Engineer: The target is a DUF504 domain-containing protein from a Euryarchaeota archaeon.

Target sequence: MGPRNRSARYGFCAAKEKLPKDIGVGMVRTAREVLNGLRWRDPNQLEQAVVSYRDRTRPEGFRTIHGSEIVDLERRYFTTRTGRLPYYKIERIEVAGEVLFER

Starting minibinder: MIREILYKHYRKVIRSLEKLAKKYGNKLTPDIIEDFVFKMLFWYVENGFITEEEFDDMMLEFEKEINKLKNKNYITLVKAVRRFFKRLLNYLLQ

Computed backbone of the complex, before any changes:
């Protein structure tokens, strides 16, 4: 069973267009791959990411993590100022209103 | 040889689970269990038995199961973990 992705049609493009390279290339991407793709682009797009993250302490079951809160992307975890968070709990990643990852 | 490696690790997981359950007892929470499963399941990624995508899918499935059990006693949580790794063992031994 493959995840549903709202794939963009763009390749990479630096200053003129915000082209999420990994979305235009692949059919299926993990949340980790999407975040790393955003971070390693020029310009870096990670800070623009809006991450919906599963959180059982919330009534709605999710919380928002902004890309500006992310200080590192490790193999098993991404790191915010408050701790290390596993990638598998990411439900959706958006940049500028475009969905780049969704379970 | 692969079968032996998988059984050995499975037994280690079960023994570690029993120690975790004894340590926490009624203080065992879904978060503690989920962290345990995360750590024990990643061994299979490291050793090439499952992919990172499979790891993420399995963790999500487990999280959904454990969320249905968040108001149950710790024995139920422990049983869910035991069942999870037994299913994984059977899947890999096919």
């Amino acid at each position: 069973m493959g995840p549903r992705n709202r794939s963009a049609r763009y390749g990479f493009c630096a200053a003129k267009e915000k082209l999420p390279k990994d979305i235009g290339v692949g059919m299926v991407r993990t949340a980790r791959e999407v975040l790393n793709g955003l971070r390693w682009r020029d310009p870096n797009q990670l800070e623009q990411a809006v991450v919906s993250y599963r959180d059982r302490t919330r009534p709605e079951g999710f919380r928002t993590i902004h890309g500006s809160e992310i200080v590192d992307l490790e193999r098993r975890y991404f790191t915010t100022r408050t701790g290390r968070l596993p990638y598998y709990k990411i439900e959706r990643i958006e940049v500028a209103g475009e969905v780049l990852f969704e379970r | 040889m692969i079968r032996e490696i998988l059984y050995k690790h499975y037994r280690k997981v079960i023994r570690s689970l029993e120690k975790l359950a004894k340590k926490y007892g009624n203080k065992l929470t879904p978060d503690i269990i989920e962290d345990f499963v995360f750590k024990m399941l990643f061994w299979y990624v490291e050793n090439g038995f499952i992919t990172e995508e499979e790891f993420d899918d399995m963790m999500l499935e487990f999280e959904k199961e454990i969320n249905k059990l968040k108001n149950k006693n710790y024995i139920t949580l422990v049983k869910a973990v035991r069942r999870f790794f037994k299913r994984l063992l059977n899947y890999l031994l096919q």

All structures and binding outcomes here are computed predictions, not measurements.

In the binder, Pro30 grazes target Arg56 and Met59 rests against target Tyr88. Does Pro30→Glu + Met59→Ile make it attach better?

Analyst: No, it is predicted to attach less well, so the starting design stays. The variant has no reliable pose, and neither mutation can be blamed alone.

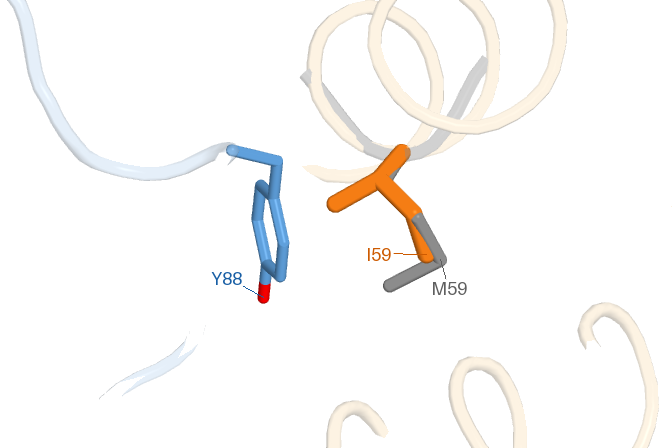
Met59→Ile is shown beside target Tyr88, with the old side chain gray, the new one orange and target residues blue. In every panel, a dashed line is a polar contact in that particular model; the text goes by what most predictions agree on, which may be fewer bonds.

Engineer: Binder Glu63 lies against target Arg54 and Tyr88, forming a salt bridge with the arginine. Is Glu63→Gln beneficial, detrimental or neutral?

Analyst: Detrimental, as predicted. Its placement is uncertain, but neutral glutamine cannot form that salt bridge, which may explain the loss.

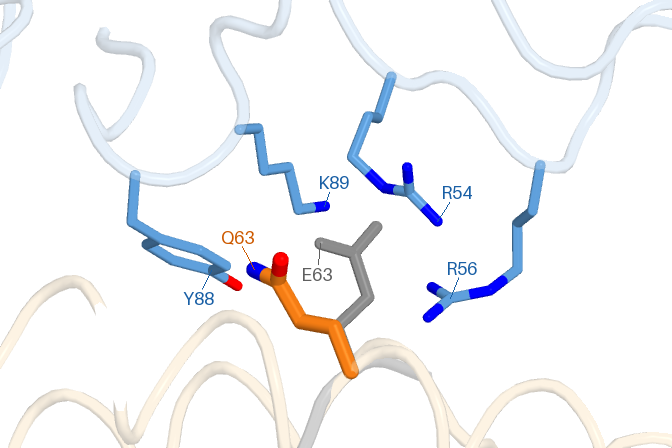
Glu63→Gln is shown with target Arg54, Arg56, Tyr88 and Lys89.

Engineer: Does Pro30→Asp, at that light contact with target Arg56, impair binding?

Analyst: No, predicted binding is about unchanged, so proline stays. There is no dependable pose to show whether aspartate reaches the arginine.

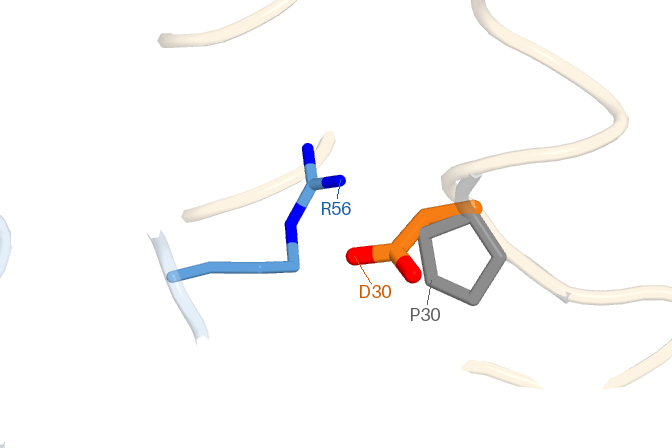
Pro30→Asp is shown near target Arg56.

Engineer: Phe38, on binder helix 2, nestles against target Arg76, Tyr77, Pro86 and Tyr88. Does Phe38→Asn improve attachment?

Analyst: Yes, it is predicted to attach better and becomes the best design so far. In a shifted pose, Asn38 touches target Arg76 and hydrogen-bonds to target Tyr77. Binder Asp35 also bonds to that tyrosine, and binder Glu63 gains a salt bridge with target Lys89. A compact polar side chain may let the helix settle more favorably.

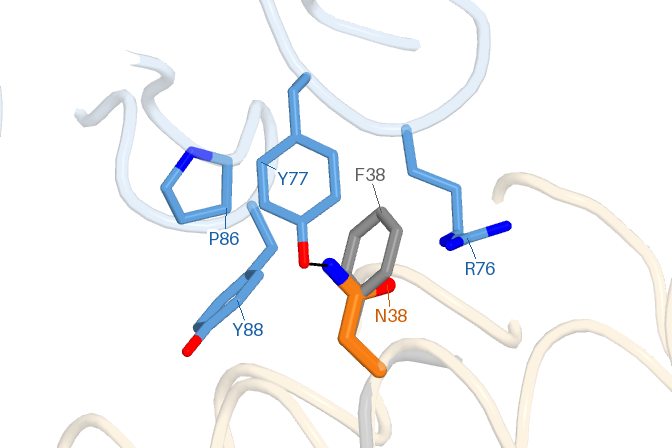
Phe38→Asn is shown with target Arg76, Tyr77, Pro86 and Tyr88.

Engineer: Binder Glu34 forms salt bridges with target Arg56 and Lys89 and a hydrogen bond with target Tyr88. How would you label Glu34→Lys?

Analyst: Detrimental in the prediction. Lysine only brushes Tyr88, and the binder shifts, also losing salt bridges from its Asp31 and Glu63. A positive charge probably suits this basic patch poorly.

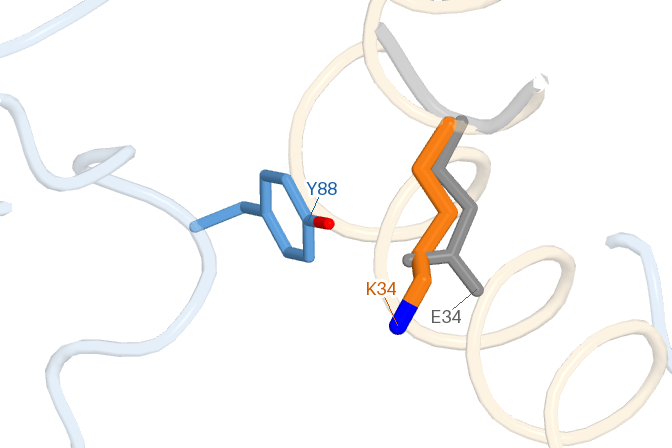
Glu34→Lys is shown beside target Tyr88.

Engineer: Binder Lys64, on helix 3, and Arg87, on helix 4, have no stable target contacts. Does Lys64→Trp + Arg87→Tyr impair binding?

Analyst: No, predicted binding improves greatly, and both join Asn38 in the best design so far. Trp64 grazes target Arg56, while Tyr87 lies against target Gly11. The pose moves, adding contacts with target Tyr88 and a hydrogen bond from Asn38 to target Arg76, but giving up several polar contacts with Arg56. Glycine's exposed backbone may suit a flat ring, though this pair alone cannot assign credit.

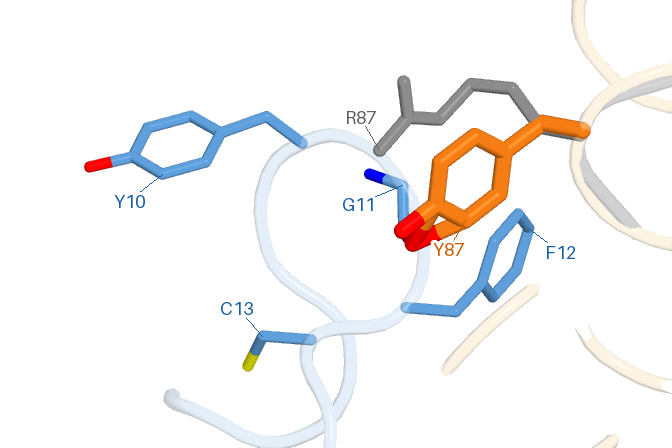
Arg87→Tyr is shown with target Tyr10, Gly11, Phe12 and Cys13.

Engineer: Ile66, on binder helix 3, makes no lasting target contact. Does the binder attach better after Ile66→Val?

Analyst: No, it is expected to attach less well. Valine makes no lasting contact either, but the pose shifts and binder Glu34 loses target Tyr88. The smaller side chain may alter the binder's internal packing.

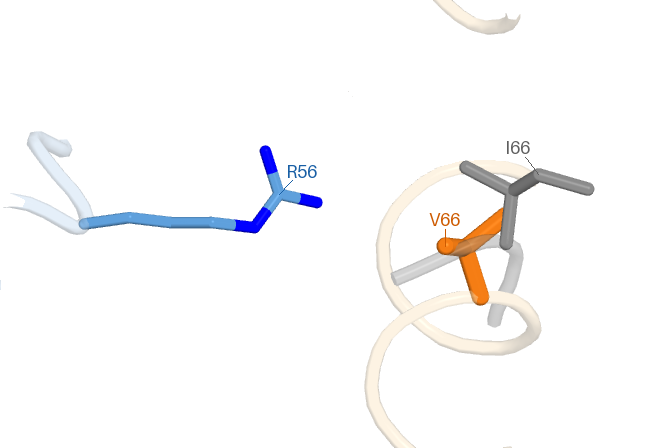
Ile66→Val is shown with target Arg56.

Engineer: Binder Asp35 hydrogen-bonds to target Tyr77, and binder Asn38 to target Arg76 and Tyr77. Which label fits Asp35→His + Asn38→Ser?

Analyst: Detrimental, by prediction. Serine keeps a bond to Arg76, while histidine only skims both target residues. Losing the bonds to Tyr77 is a plausible cause, but the mutations' effects cannot be separated.

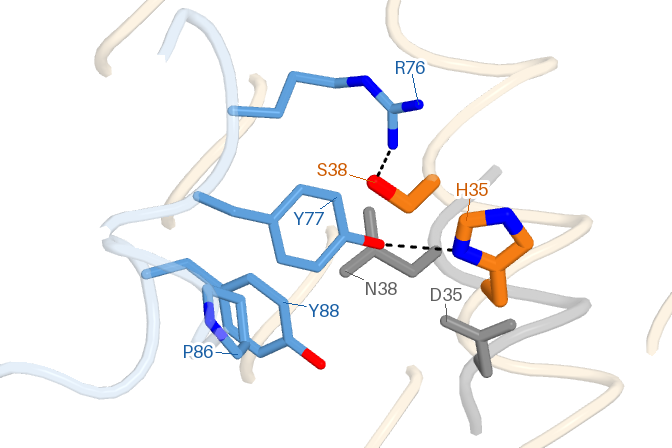
Asp35→His + Asn38→Ser is shown with target Arg76, Tyr77, Pro86 and Tyr88.

Engineer: Asn90, on binder helix 4, has no consistent target partner. Does Asn90→Asp impair binding?

Analyst: No, modelled binding is about the same, and the mutation is not kept. Aspartate also finds no partner, which probably explains the tolerance.

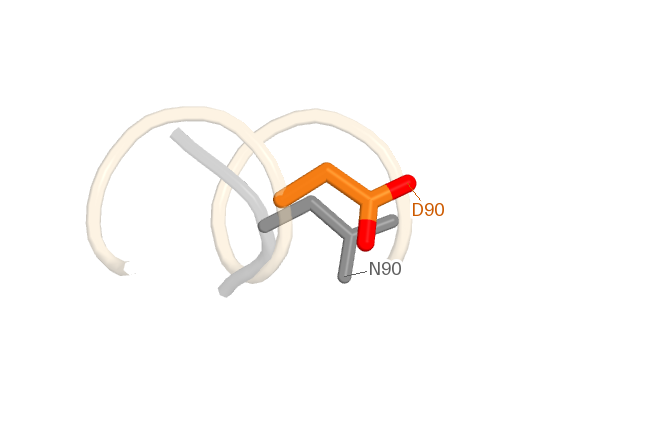
Asn90→Asp is shown with no target residue close enough to draw.

Engineer: Binder Tyr87 sits against target Gly11. Does the reversal Tyr87→Arg improve attachment?

Analyst: No, predicted attachment is far weaker. Arginine merely brushes target Phe12, and the shifted binder loses links from its Asn38 to target Tyr77 and its Glu52 to target Arg75. Since binder Trp64 remains, this isolates Tyr87 as important, probably because its ring seats against the target loop.

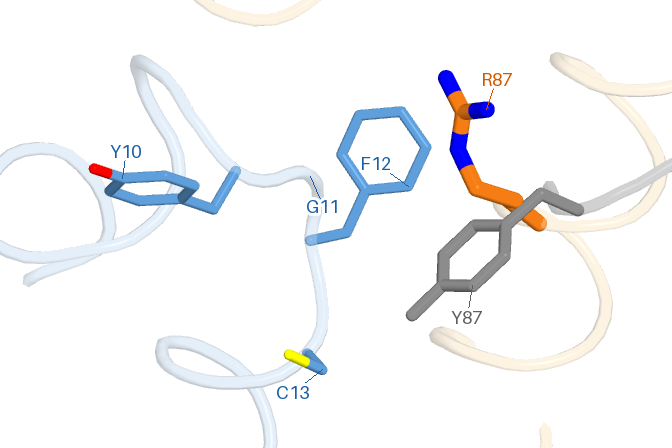
Tyr87→Arg is shown with target Tyr10, Gly11, Phe12 and Cys13.

Engineer: Binder Tyr91, a turn further along, has no stable target contact. Is Tyr91→Asp beneficial, detrimental or neutral?

Analyst: The prediction is detrimental. Aspartate gains no contact, and binder Glu34 moves off target Tyr88. The effect seems indirect, as contacts at position 91 do not explain it.

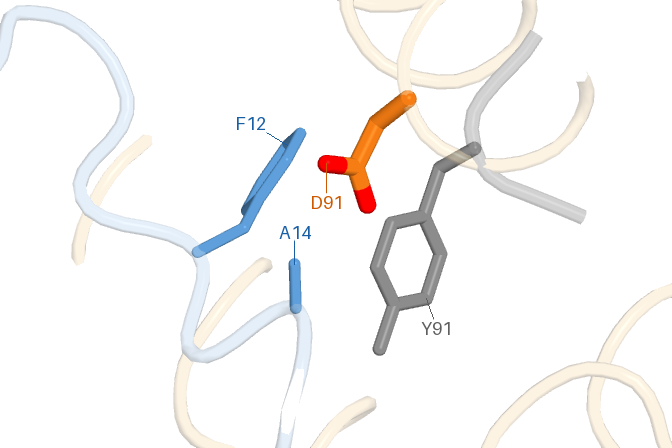
Tyr91→Asp is shown with target Phe12 and Ala14.

Engineer: Does Tyr91→Glu, at the same unengaged position, impair binding?

Analyst: Yes, computed binding is impaired. Glutamate reaches target Phe12 and hydrogen-bonds to the backbone of target Ala14, but binder Phe84 loses its contact with Phe12. Both acidic replacements shift the pose, so tyrosine may help maintain the binder's arrangement.

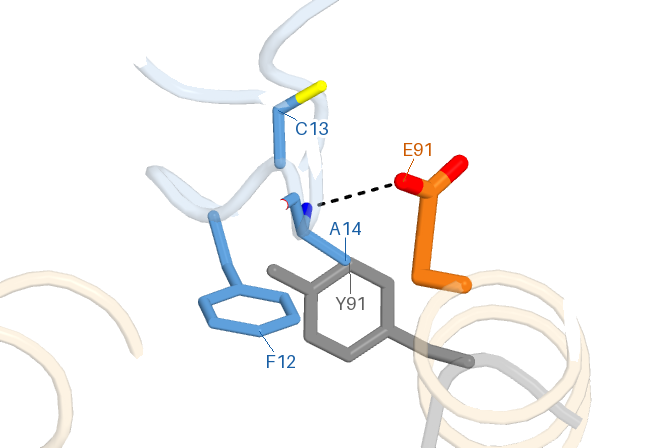
Tyr91→Glu is shown with target Phe12, Cys13 and Ala14.

Engineer: Glu52, on binder helix 3, touches target Thr30 and forms salt bridges with target Arg32 and Arg75, though it lies near the like-charged target Glu33. Does Glu52→Tyr make the binder attach better?

Analyst: No, it is predicted to attach far less well. Tyrosine leans on Thr30 and Arg32 and bonds to the backbone of Arg75, but both salt bridges disappear. Pairing with two arginines apparently outweighs any repulsion from Glu33.

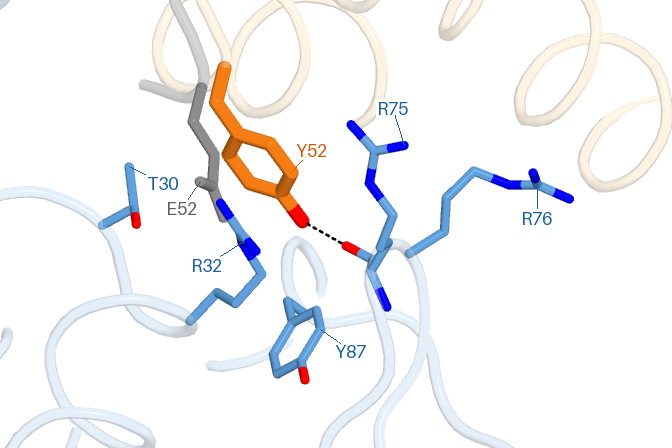
Glu52→Tyr is shown with target Thr30, Arg32, Arg75 and Arg76.

Engineer: Binder Asn38 still hydrogen-bonds to target Arg76 and Tyr77. What label does Asn38→Tyr get?

Analyst: Strongly detrimental in the prediction. The ring contacts target Arg76, Tyr77, Pro86 and Tyr88 and bonds to the Arg76 backbone, but the bond to Tyr77 is gone. Its bulk may displace the helix, as binder Glu34 no longer rests against Tyr88.

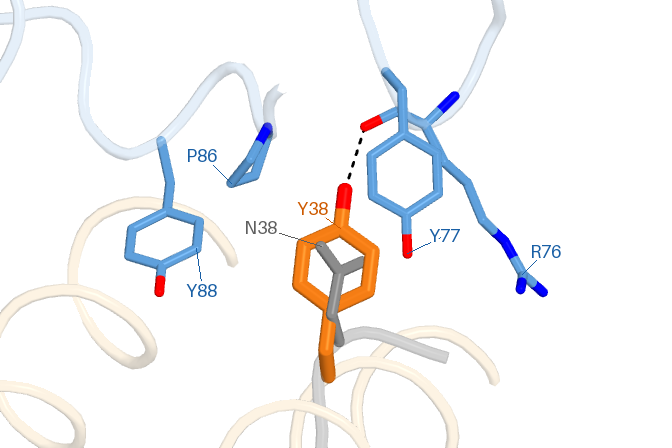
Asn38→Tyr is shown with target Arg76, Tyr77, Pro86 and Tyr88.

Engineer: Does replacing that same hydrogen-bonding residue with a smaller ring, Asn38→His, impair binding?

Analyst: Yes, predicted binding is impaired. Histidine touches the same target residues as tyrosine and keeps a bond to Tyr77, but loses the one to Arg76. Phenylalanine, tyrosine and histidine all trail asparagine, suggesting that rings fit poorly here despite their broader contact.

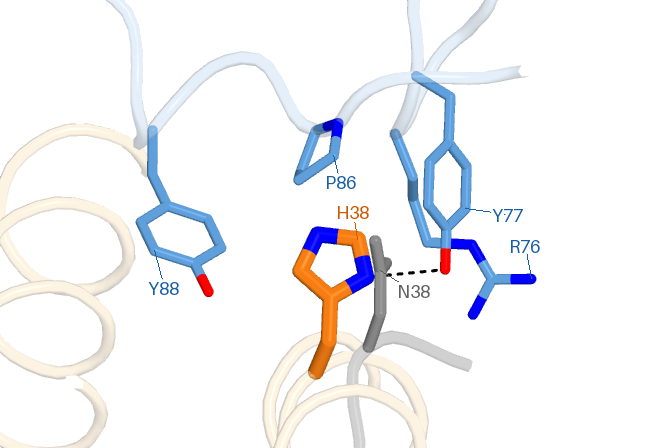
Asn38→His is shown with target Arg76, Tyr77, Pro86 and Tyr88.

Engineer: On binder helix 3, Leu60 lies against target Arg54 and Arg103, while Glu61 touches target Arg9 and bonds to the backbone of target Tyr10. Does Leu60→Pro + Glu61→Leu improve attachment?

Analyst: No, modelled attachment is far weaker. In the altered pose, proline meets target Tyr88 and Arg103, and leucine meets target Phe12. Proline may distort the helix, and leucine's side chain cannot hydrogen-bond, so either could contribute.

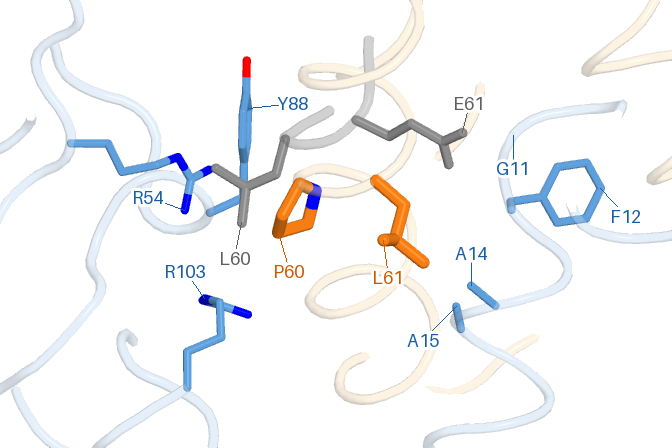
Leu60→Pro + Glu61→Leu is shown with target residues including Phe12, Arg54, Tyr88 and Arg103.

Engineer: Glu53, on binder helix 3, only skims target Val28 and Thr30. Is Glu53→Leu beneficial, detrimental or neutral?

Analyst: It is predicted to be beneficial, and it is kept. Leucine settles against both loop residues, probably because a nonpolar side chain suits valine and threonine's methyl group better than a charged one does.

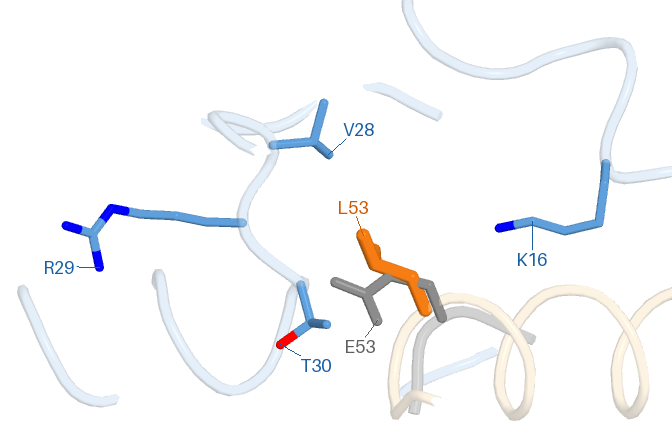
Glu53→Leu is shown with target Lys16, Val28, Arg29 and Thr30.

Engineer: Which design is best overall?

Analyst: The one carrying Phe38→Asn + Glu53→Leu + Lys64→Trp + Arg87→Tyr. It is predicted to bind far better than the start, with a confidently modelled interface.

Final sequence: MIREILYKHYRKVIRSLEKLAKKYGNKLTPDIIEDFVNKMLFWYVENGFITELEFDDMMLEFEWEINKLKNKNYITLVKAVRRFFKYLLNYLLQ

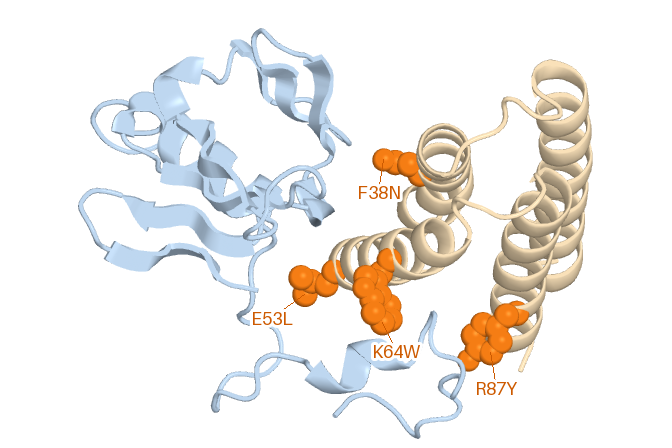
The final complex is shown with the target pale blue, the binder pale orange and the mutated side chains as orange spheres.

Engineer: What does this target want from a binder?

Analyst: The predictions favor acidic side chains facing its basic surface. In the final design, binder Glu34 pairs with target Lys89, binder Glu52 with target Arg32 and Arg75, and binder Glu63 with target Arg56. At binder position 38, they favor a compact asparagine that hydrogen-bonds to target Arg76 and Tyr77.

They also favor nonpolar or aromatic surfaces against the target's loops: binder Leu53 on target Val28 and Thr30, and binder Tyr87, which finally rests on target Cys13. Binder Phe62 and Phe84 meet target Phe12, though their contributions, like that of binder Trp64, are not isolated.

In the binder, the predictions argue against reversing the charge at 34, removing it at 52 or 63, and placing rings at 38, arginine at 87 or acids at 91. Proline within helix 3 is suspect too. Even residues without steady target contacts, such as Ile66 and Tyr91, appear worth preserving.